The target is a bacterial acetoacetate decarboxylase.

Target sequence: MANQVSGRFSPENFGFTMPVSNPPIDRPPYYFRNVESMSFVYETSTEAAASILPQGLMLPEKNATALVTFNRFHFSTVGCYNEAIFGINCFWEGEAVIYYDTILVDNEVGLITGREPYGFGKLFANIKFERENNLIVAYAERPTGKRLVTGVVRPRDLLQPGPSAPAVTLKVIPSPEEGAPPEVCELVMVRTEKSTVTGSDGKVEAFTGPGNVSFDSDSVLNPCFKLPVEKMVRASWGYYNFTLPYGKVLKRYPPCVAATCDVNGVPRA

Starting minibinder sequence: SRIEKRYKELKKLVEENPSLLRYKKPVKKRKNLKNAEKFKKSLRTYLYVLGYSVKEEDFEEILDILEKVFEELE

Predicted structure:
């Protein structure tokens, strides 16, 4: 006798992401309100930046700029968590954009939301915001107890808001099959909708001032920290709203055989 | 004057960041460009990245000054 029942969970009922029967996130857009943000823009080595930047993105011939942005999310449709973004200011077909190399987060939903819809390269870290007198401090540890990056700003002047640049990331999803090329290997652009929070007096709730960012330890497991801080351009602290909409695929890279070397040149036994 | 101060600041910025010269043609031809708003946002964004903040309402004045700076530095 046939003592079997066919599975009845059909593709039209699969959820947006995994686990497909009860996904942890919905489709875009994602809304973030009153995000506390610290941003450190600095000049870095053009050579070092070029070594990380995917083909198709362009740098100025000198004085490349990078950023470290710490965000604290208190009120969002994807939860409450902290993050640190490591990015490179660059150009896509003449448009100023920010390539996000690495994002550290301290929450699973934040990680999933970045990785699956967009391909943001998110890793877990311990991320803290602190206040000591008139200094605003943020830092990230990976692992907990080993500080990788610290940002400090002393707020002084009202921020003169600039336009927001689109985010660009490299989305790579490997194949489960041995020897197969990646299932996805593409640049993705996300045009965030960002606005500065204003107070009751009509002034922006954001400030610039003296500040710096420092990379407090080396780690061969975190190569994104190879971008030295040669000159601070701007340090800021304030509150923003933003929305993450659906993204756009800019470029699909052709399939290629993955390198056989492991991370950082350590041979496999 | 304010305009003279901005001229000196922008001239120094362009001298230190020669990649700004990529905007020479679009700035000169901006009244005839189909996508003038796209290049203006890109330029304003890049200036902001370089640490030069300007109000959106003042940006046309900045473009006029940059046009003169680019001509002088040619």
């Amino acid at each position: 006798m046939a003592n079997q029942v066919s599975g009845r969970f059909s593709p039209e009922n699969f959820g947006f992401t995994m686990p497909v029967s009860n996904p942890p996130i919905d489709r875009p857009p994602y809304y973030f309100r009153n995000v506390e943000s610290m941003s450190f823009v600095y000049e870095t080595s053009t050579e070092a930046a070029a070594s990380i930047l995917p083909q198709g993105l362009m740098l100025p011939e000198k004085n490349a700029t990078a950023l470290v942005t710490f965000n604290r999310f208190h009120f969002s449709t994807v939860g409450c968590y902290n993050e640190a973004i490591f990015g490179i200011n660059c150009f896509w077909e003449g448009e100023a954009v920010i390539y996000y190399d690495t994002i550290l987060v301290d929450n699973e939903v934040g990680l999933i939301t970045g990785r699956e819809p967009y391909g943001f390269g998110k890793l877990f870290a311990n991320i803290k915001f602190e206040r000591e007198n008139n200094l605003i401090v943020a830092y990230a540890e990976r692992p907990t107890g080993k500080r990788l990056v610290t940002g400090v700003v002393r707020p002084r002047d009202l921020l003169q808001p600039g336009p927001s640049a689109p985010a660009v990331t490299l989305k790579v999803i490997p194949s489960p099959e041995e020897g197969a090329p990646p299932e996805v290997c593409e640049l993705v652009m996300v045009r965030t909708e960002k606005s500065t929070v204003t107070g009751s007096d009509g002034k922006v709730e954001a400030f610039t001032g003296p500040g710096n960012v420092s990379f407090d330890s080396d780690s061969v497991l975190n190569p994104c920290f190879k971008l030295p801080v040669e000159k601070m351009v701007r340090a800021s602290w304030g509150y923003y709203n933003f929305t993450l909409p659906y993204g756009k695929v800019l470029k699909r890279y052709p399939p290629c055989v993955a390198a056989t070397c492991d991370v950082n040149g350590v041979p496999r036994a | 004057s304010r305009i003279e101060k901005r001229y000196k600041e922008l001239k120094k910025l362009v001298e230190e960041n020669p990649s700004l010269l990529r905007y020479k043609k679009p700035v000169k031809k901006r009244k005839n460009l189909k996508n003038a708003e796209k290049f203006k946002k890109s330029l304003r964004t890049y200036l902001y990245v370089l640490g030069y903040s300007v109000k959106e309402e003042d940006f046309e004045e900045i473009l006029d000054i940059l046009e003169k700076v680019f001509e002088e530095l040619e």

All structures and binding effects described here are predicted by computation rather than measured.

The first round makes the swap S53R in the loop after the binder's third helix. Taken on its own, it appears to disfavor predicted binding. The serine rests against target Q160, whereas the arginine variant cannot be placed reliably on the target. A long, charged side chain may be hard to accommodate here, and the starting design remains the incumbent.

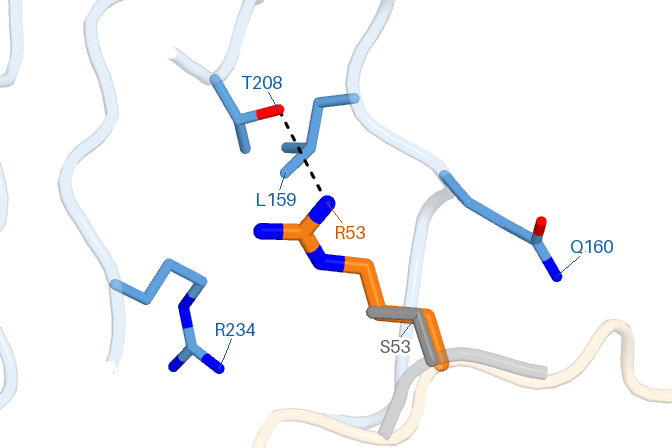
Binder swap S53R near target L159, Q160 and R234, with the old side chain in gray, the new one in orange and target residues in blue. Throughout, dashed lines are the polar contacts of just the one model drawn; the text follows the consensus of the predictions, so the two can differ.

Carrying V49T in its third helix, the binder of round two is predicted to be stronger than the incumbent. Valine lies against target T65 and N89. Threonine keeps only the N89 contact, while the neighboring binder residue Y48 gains a hydrogen bond to target R234. Threonine is close to valine in shape but has a hydroxyl in place of a methyl, which plausibly suits these polar surroundings. V49T is carried forward.

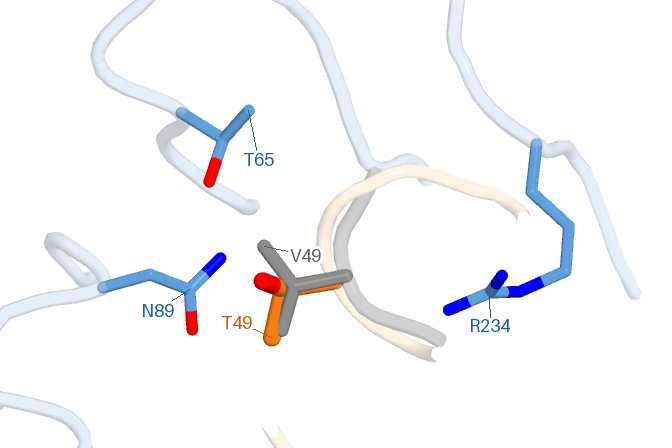
Binder swap V49T with target T65, N89 and R234.

Round three combines R22M and Y23F in the second helix with K55R in the loop after the third. In their presence, modelled binding appears enhanced. Methionine keeps arginine's contact with target F91 and adds G94, and its flexible, nonpolar chain may be the better partner for an aromatic ring. F23 only grazes F91, and R55 meets target Q160 as the lysine did. Elsewhere, binder P18 gains contact with target E61, while binder S42 and T45 lose their packing against E95 and A165, respectively. No swap can be credited separately, and all three enter the incumbent.

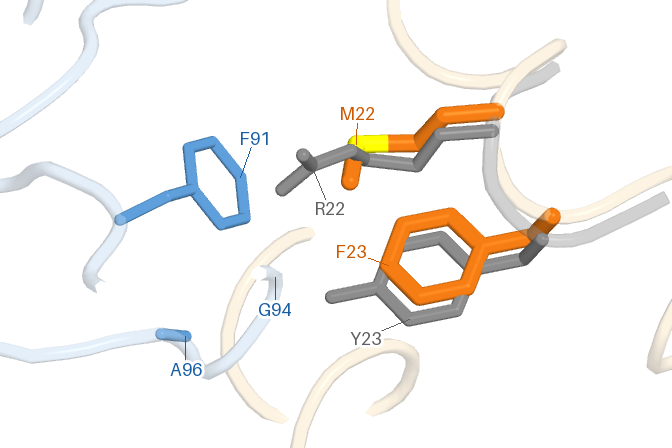
Binder swaps R22M and Y23F with target F91, G94 and A96.

Round four pairs the reversion F23Y with R44W in the third helix, and this form of the binder is predicted to grip the target more tightly. R44 touches target P163 and hydrogen bonds to the backbone of P161. Tryptophan gives up that bond but covers both G162 and P163, a stretch likely to suit a flat ring, since glycine leaves the backbone exposed and proline stacks well with aromatics. The restored Y23 remains peripheral, while binder S42 regains target E95 and binder Y48 reaches P163. The contributions of the two swaps cannot be separated, and both are retained.

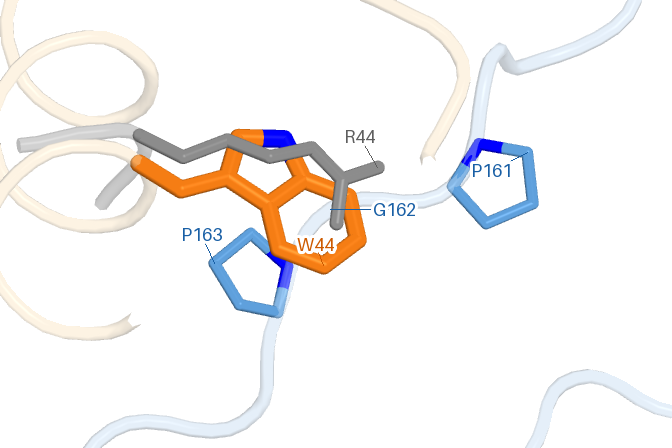
Binder swap R44W with target P161, G162 and P163.

In round five, the variant with M22S in the second helix and S42A and W44E in the third shows greatly reduced predicted binding. No dependable pose emerges, so any explanation rests on the old contacts. Binder S42 hydrogen bonds to the backbone of target G94 and A96, which an alanine side chain cannot do. The other swaps remove nonpolar surface that covered target F91 and P163. Any of these losses could matter, and the incumbent stands.

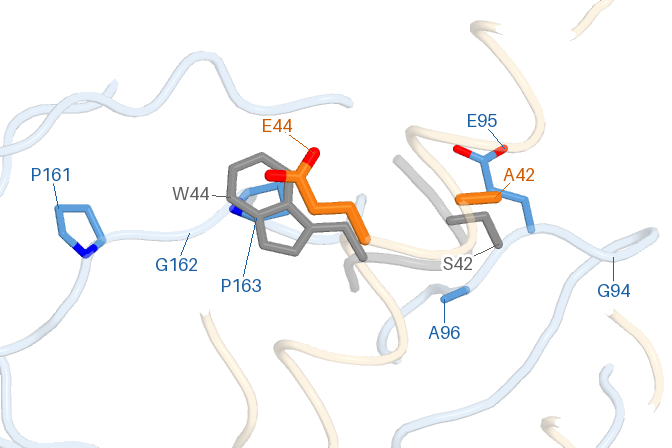
Binder swaps S42A and W44E with target G94 to A96 and P161 to P163.

Taken together, the third-helix swaps of round six, Y46G, Y48F and L50V, appear to disfavor computed binding strongly. In the incumbent, Y46 leans on target F91, Y48 lies against G162, P163 and R234, and L50 just brushes V233. The variant's placement is uncertain, but glycine would remove the ring that meets F91 and could also loosen the helix. None of the swaps is kept.

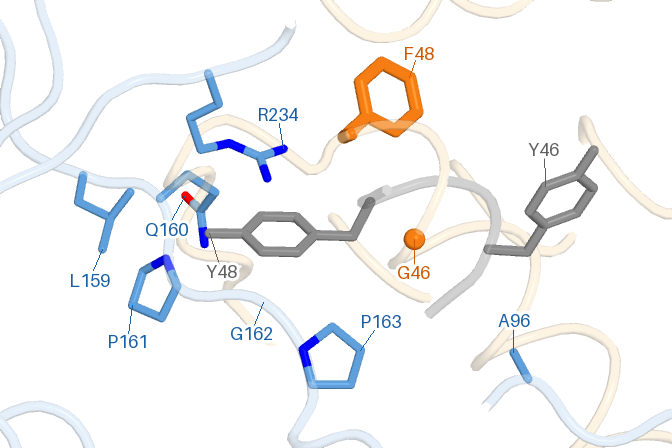
Binder swaps Y48F and Y46G, overlaid on the earlier design's pose, with target A96, L159 to P163 and R234.

Carrying S42A, Y48F and the loop swap V54I, the binder of round seven is expected to be far weaker than the incumbent. Its new contacts cannot be assigned with confidence. Binder V54 only skims target Q160 and P161, whereas the other swaps each strip a hydroxyl from a well-engaged residue. Losing the bonds from S42 to the target backbone is a plausible cause, though not an isolated one, and the variant is dropped.

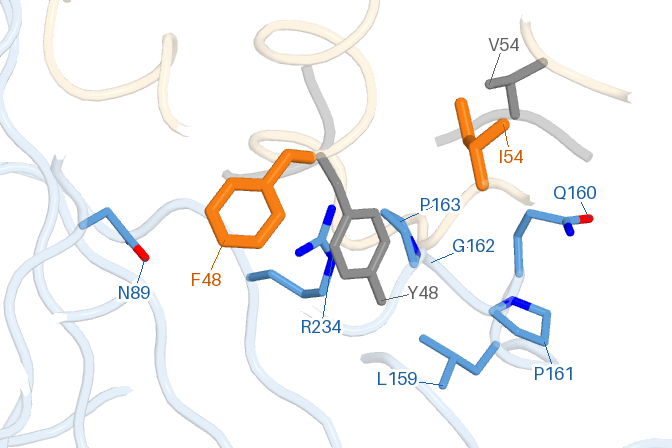
Binder swaps Y48F and V54I, overlaid on the earlier design's pose, with target N89, L159 to P163 and R234.

Round eight introduces T45V in the third helix, and in its presence predicted binding appears essentially unaffected. Threonine sits against target A96 and A165, and valine keeps both while adding P163. Between these nonpolar residues, a small branched shape seems to matter more than a hydroxyl. The incumbent keeps T45.

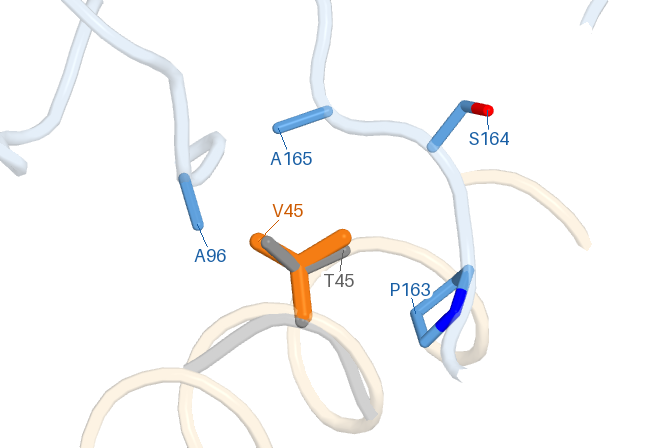
Binder swap T45V with target A96, P163, S164 and A165.

The Y48G, T49I and R55E form of the binder, in round nine, is modelled as gripping the target much less tightly. Glycine loses the tyrosine's packing on target G162 and P163 and its backbone hydrogen bond to R234, which it now scarcely reaches. I49 still meets target N89 and E55 still meets Q160, but binder P18 loses target K62. Removal of the ring is the most visible change, although the lost hydroxyl at 49 and the reversed charge at 55 may contribute. The swaps are discarded.

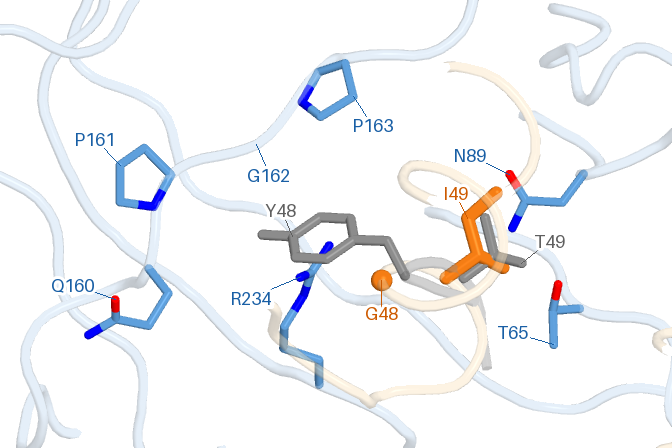
Binder swaps Y48G and T49I with target T65, N89, Q160 to P163 and R234.

In round ten, the Y46W, Y48F and T49I variant shows sharply reduced binding in the prediction. The original third-helix residues contact target F91, the patch around P163 and R234, and N89, respectively. Larger side chains at 46 and 49 might crowd this face, but without a trustworthy pose the contacts cannot settle the cause. The incumbent is unchanged.

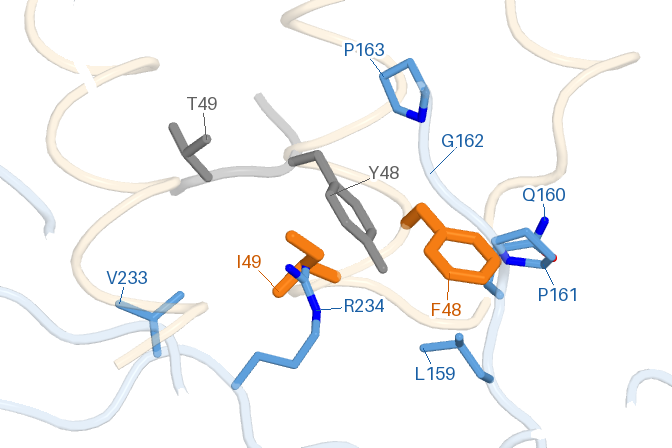
Binder swaps Y48F and T49I, overlaid on the earlier design's pose, with target L159 to P163, V233 and R234.

Round eleven places P18H and M22K in the second helix and T45Y in the third. Taken together, they appear to disfavor predicted binding heavily. The tyrosine reaches well beyond threonine's contacts, touching target I98, P163 and S164 and hydrogen bonding to N89. However, H18 loses the proline's hold on target E61 and K62, and K22 trades F91 for E93. Binder E16 and N17 also lose their hydrogen bonds to target N63, and binder L20 displaces S19 as the residue against target P60. The binder seems to have shifted, so that a richer local contact comes with losses elsewhere, and the variant is not adopted.

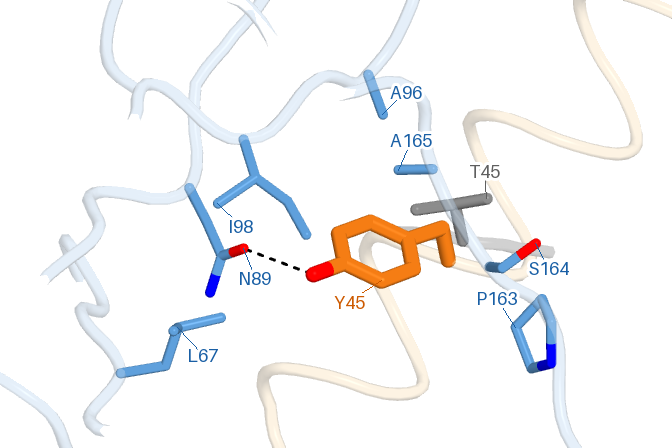
Binder swap T45Y with target N89, A96, I98 and P163 to A165.

Carrying K41W and L50Y in the third helix, the binder of round twelve is computed to be far weaker than the incumbent. K41 lies along target P163, and L50 makes only glancing contact with V233. Bulky rings may not fit at one or both sites, though the variant yields no reliable arrangement in which to check this. Neither swap is retained.

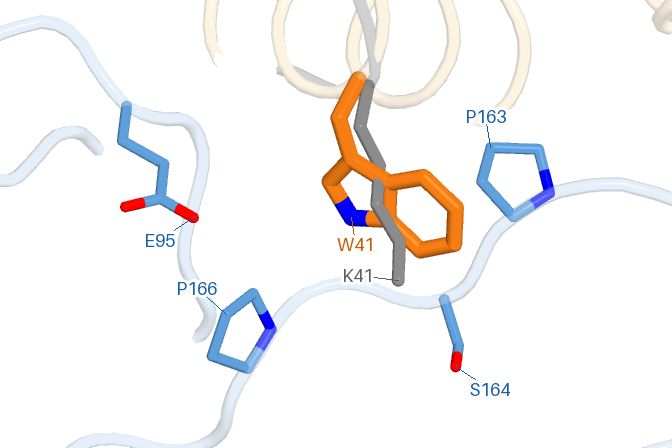
Binder swap K41W with target E95, P163, S164 and P166.

In the presence of V54T, the loop swap of round thirteen, modelled binding appears about the same. Both side chains lie at the margin of target Q160 and P161, which may explain the tolerance. Binder Y48 gains a hydrogen bond to the Q160 backbone and a contact with P161, but these bring no clear benefit, and V54 stays.

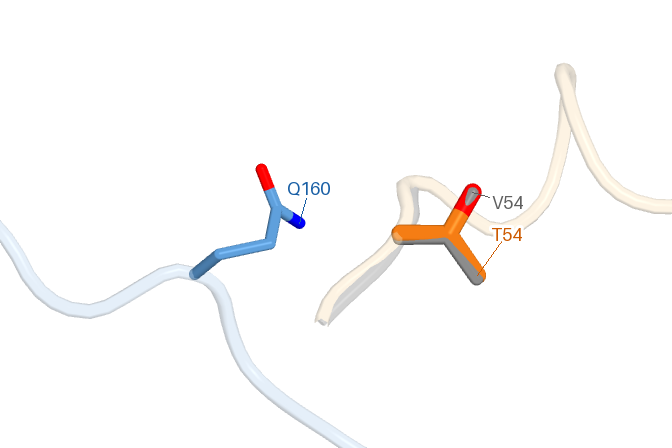
Binder swap V54T with target Q160.

Round fourteen combines E16Q in the first helix with Y46L and R55K, and this form is predicted to grip the target far less tightly. Binder E16 bonds to target N63 through its backbone, which glutamine could also do, and lysine at 55 contacted target Q160 in earlier designs. Suspicion therefore falls on the loss of the Y46 ring beside target F91, but the pose is uncertain and that swap is not isolated. The incumbent is kept.

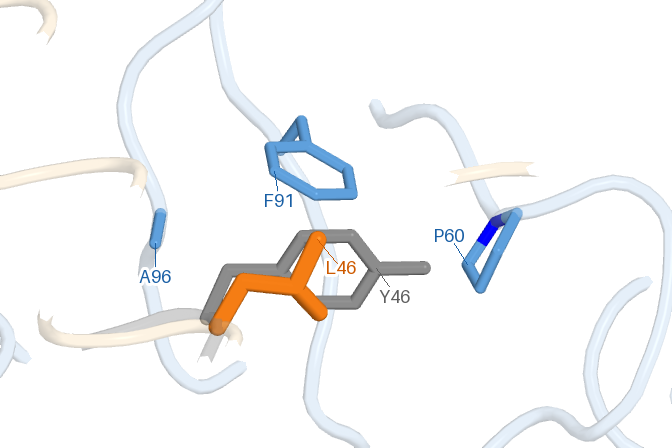
Binder swap Y46L with target P60, F91 and A96.

The best design overall is the incumbent from round four. It differs from the start by R22M, R44W, V49T and K55R, and is predicted to bind far better, with a confidently modelled interface.

Final sequence: SRIEKRYKELKKLVEENPSLLMYKKPVKKRKNLKNAEKFKKSLWTYLYTLGYSVREEDFEEILDILEKVFEELE

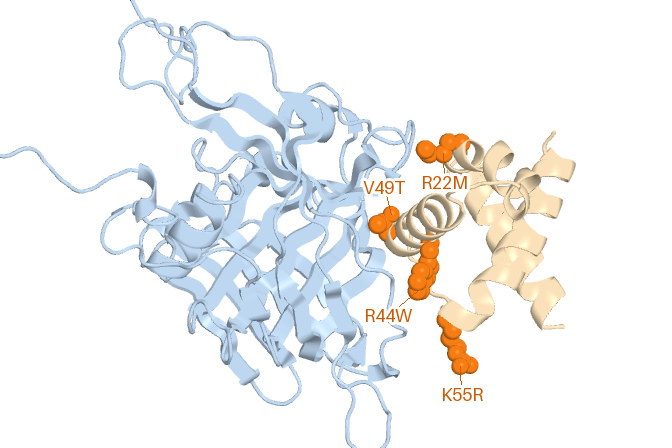
The final complex, with the target in pale blue, the binder in pale orange and side chains that differ from the start as orange spheres.

The predictions favor an interface built mainly on the binder's third helix, with aromatic W44 and Y48 against target G162 and P163, and Y46 joining the nonpolar M22 of the second helix at target F91. Between these large residues they favor small ones: serine at 42 to bond with the target backbone, threonine or valine at 45, and threonine at 49 beside target N89, the only gain traced to a single swap. At the edges, binder E16 to S19 hold the target loop from P60 to N63, binder K38 forms a salt bridge with target E95 despite lying near the like-charged R191, and binder S53 and R55 meet target Q160, with S53 also bonding to R234.

The predictions argue directly against arginine at binder position 53. On the less certain evidence of combined swaps, they also argue against replacing P18, S42, Y46 or Y48, putting small polar or charged residues at 22 and 44, and adding large rings at 41, 45 or 50.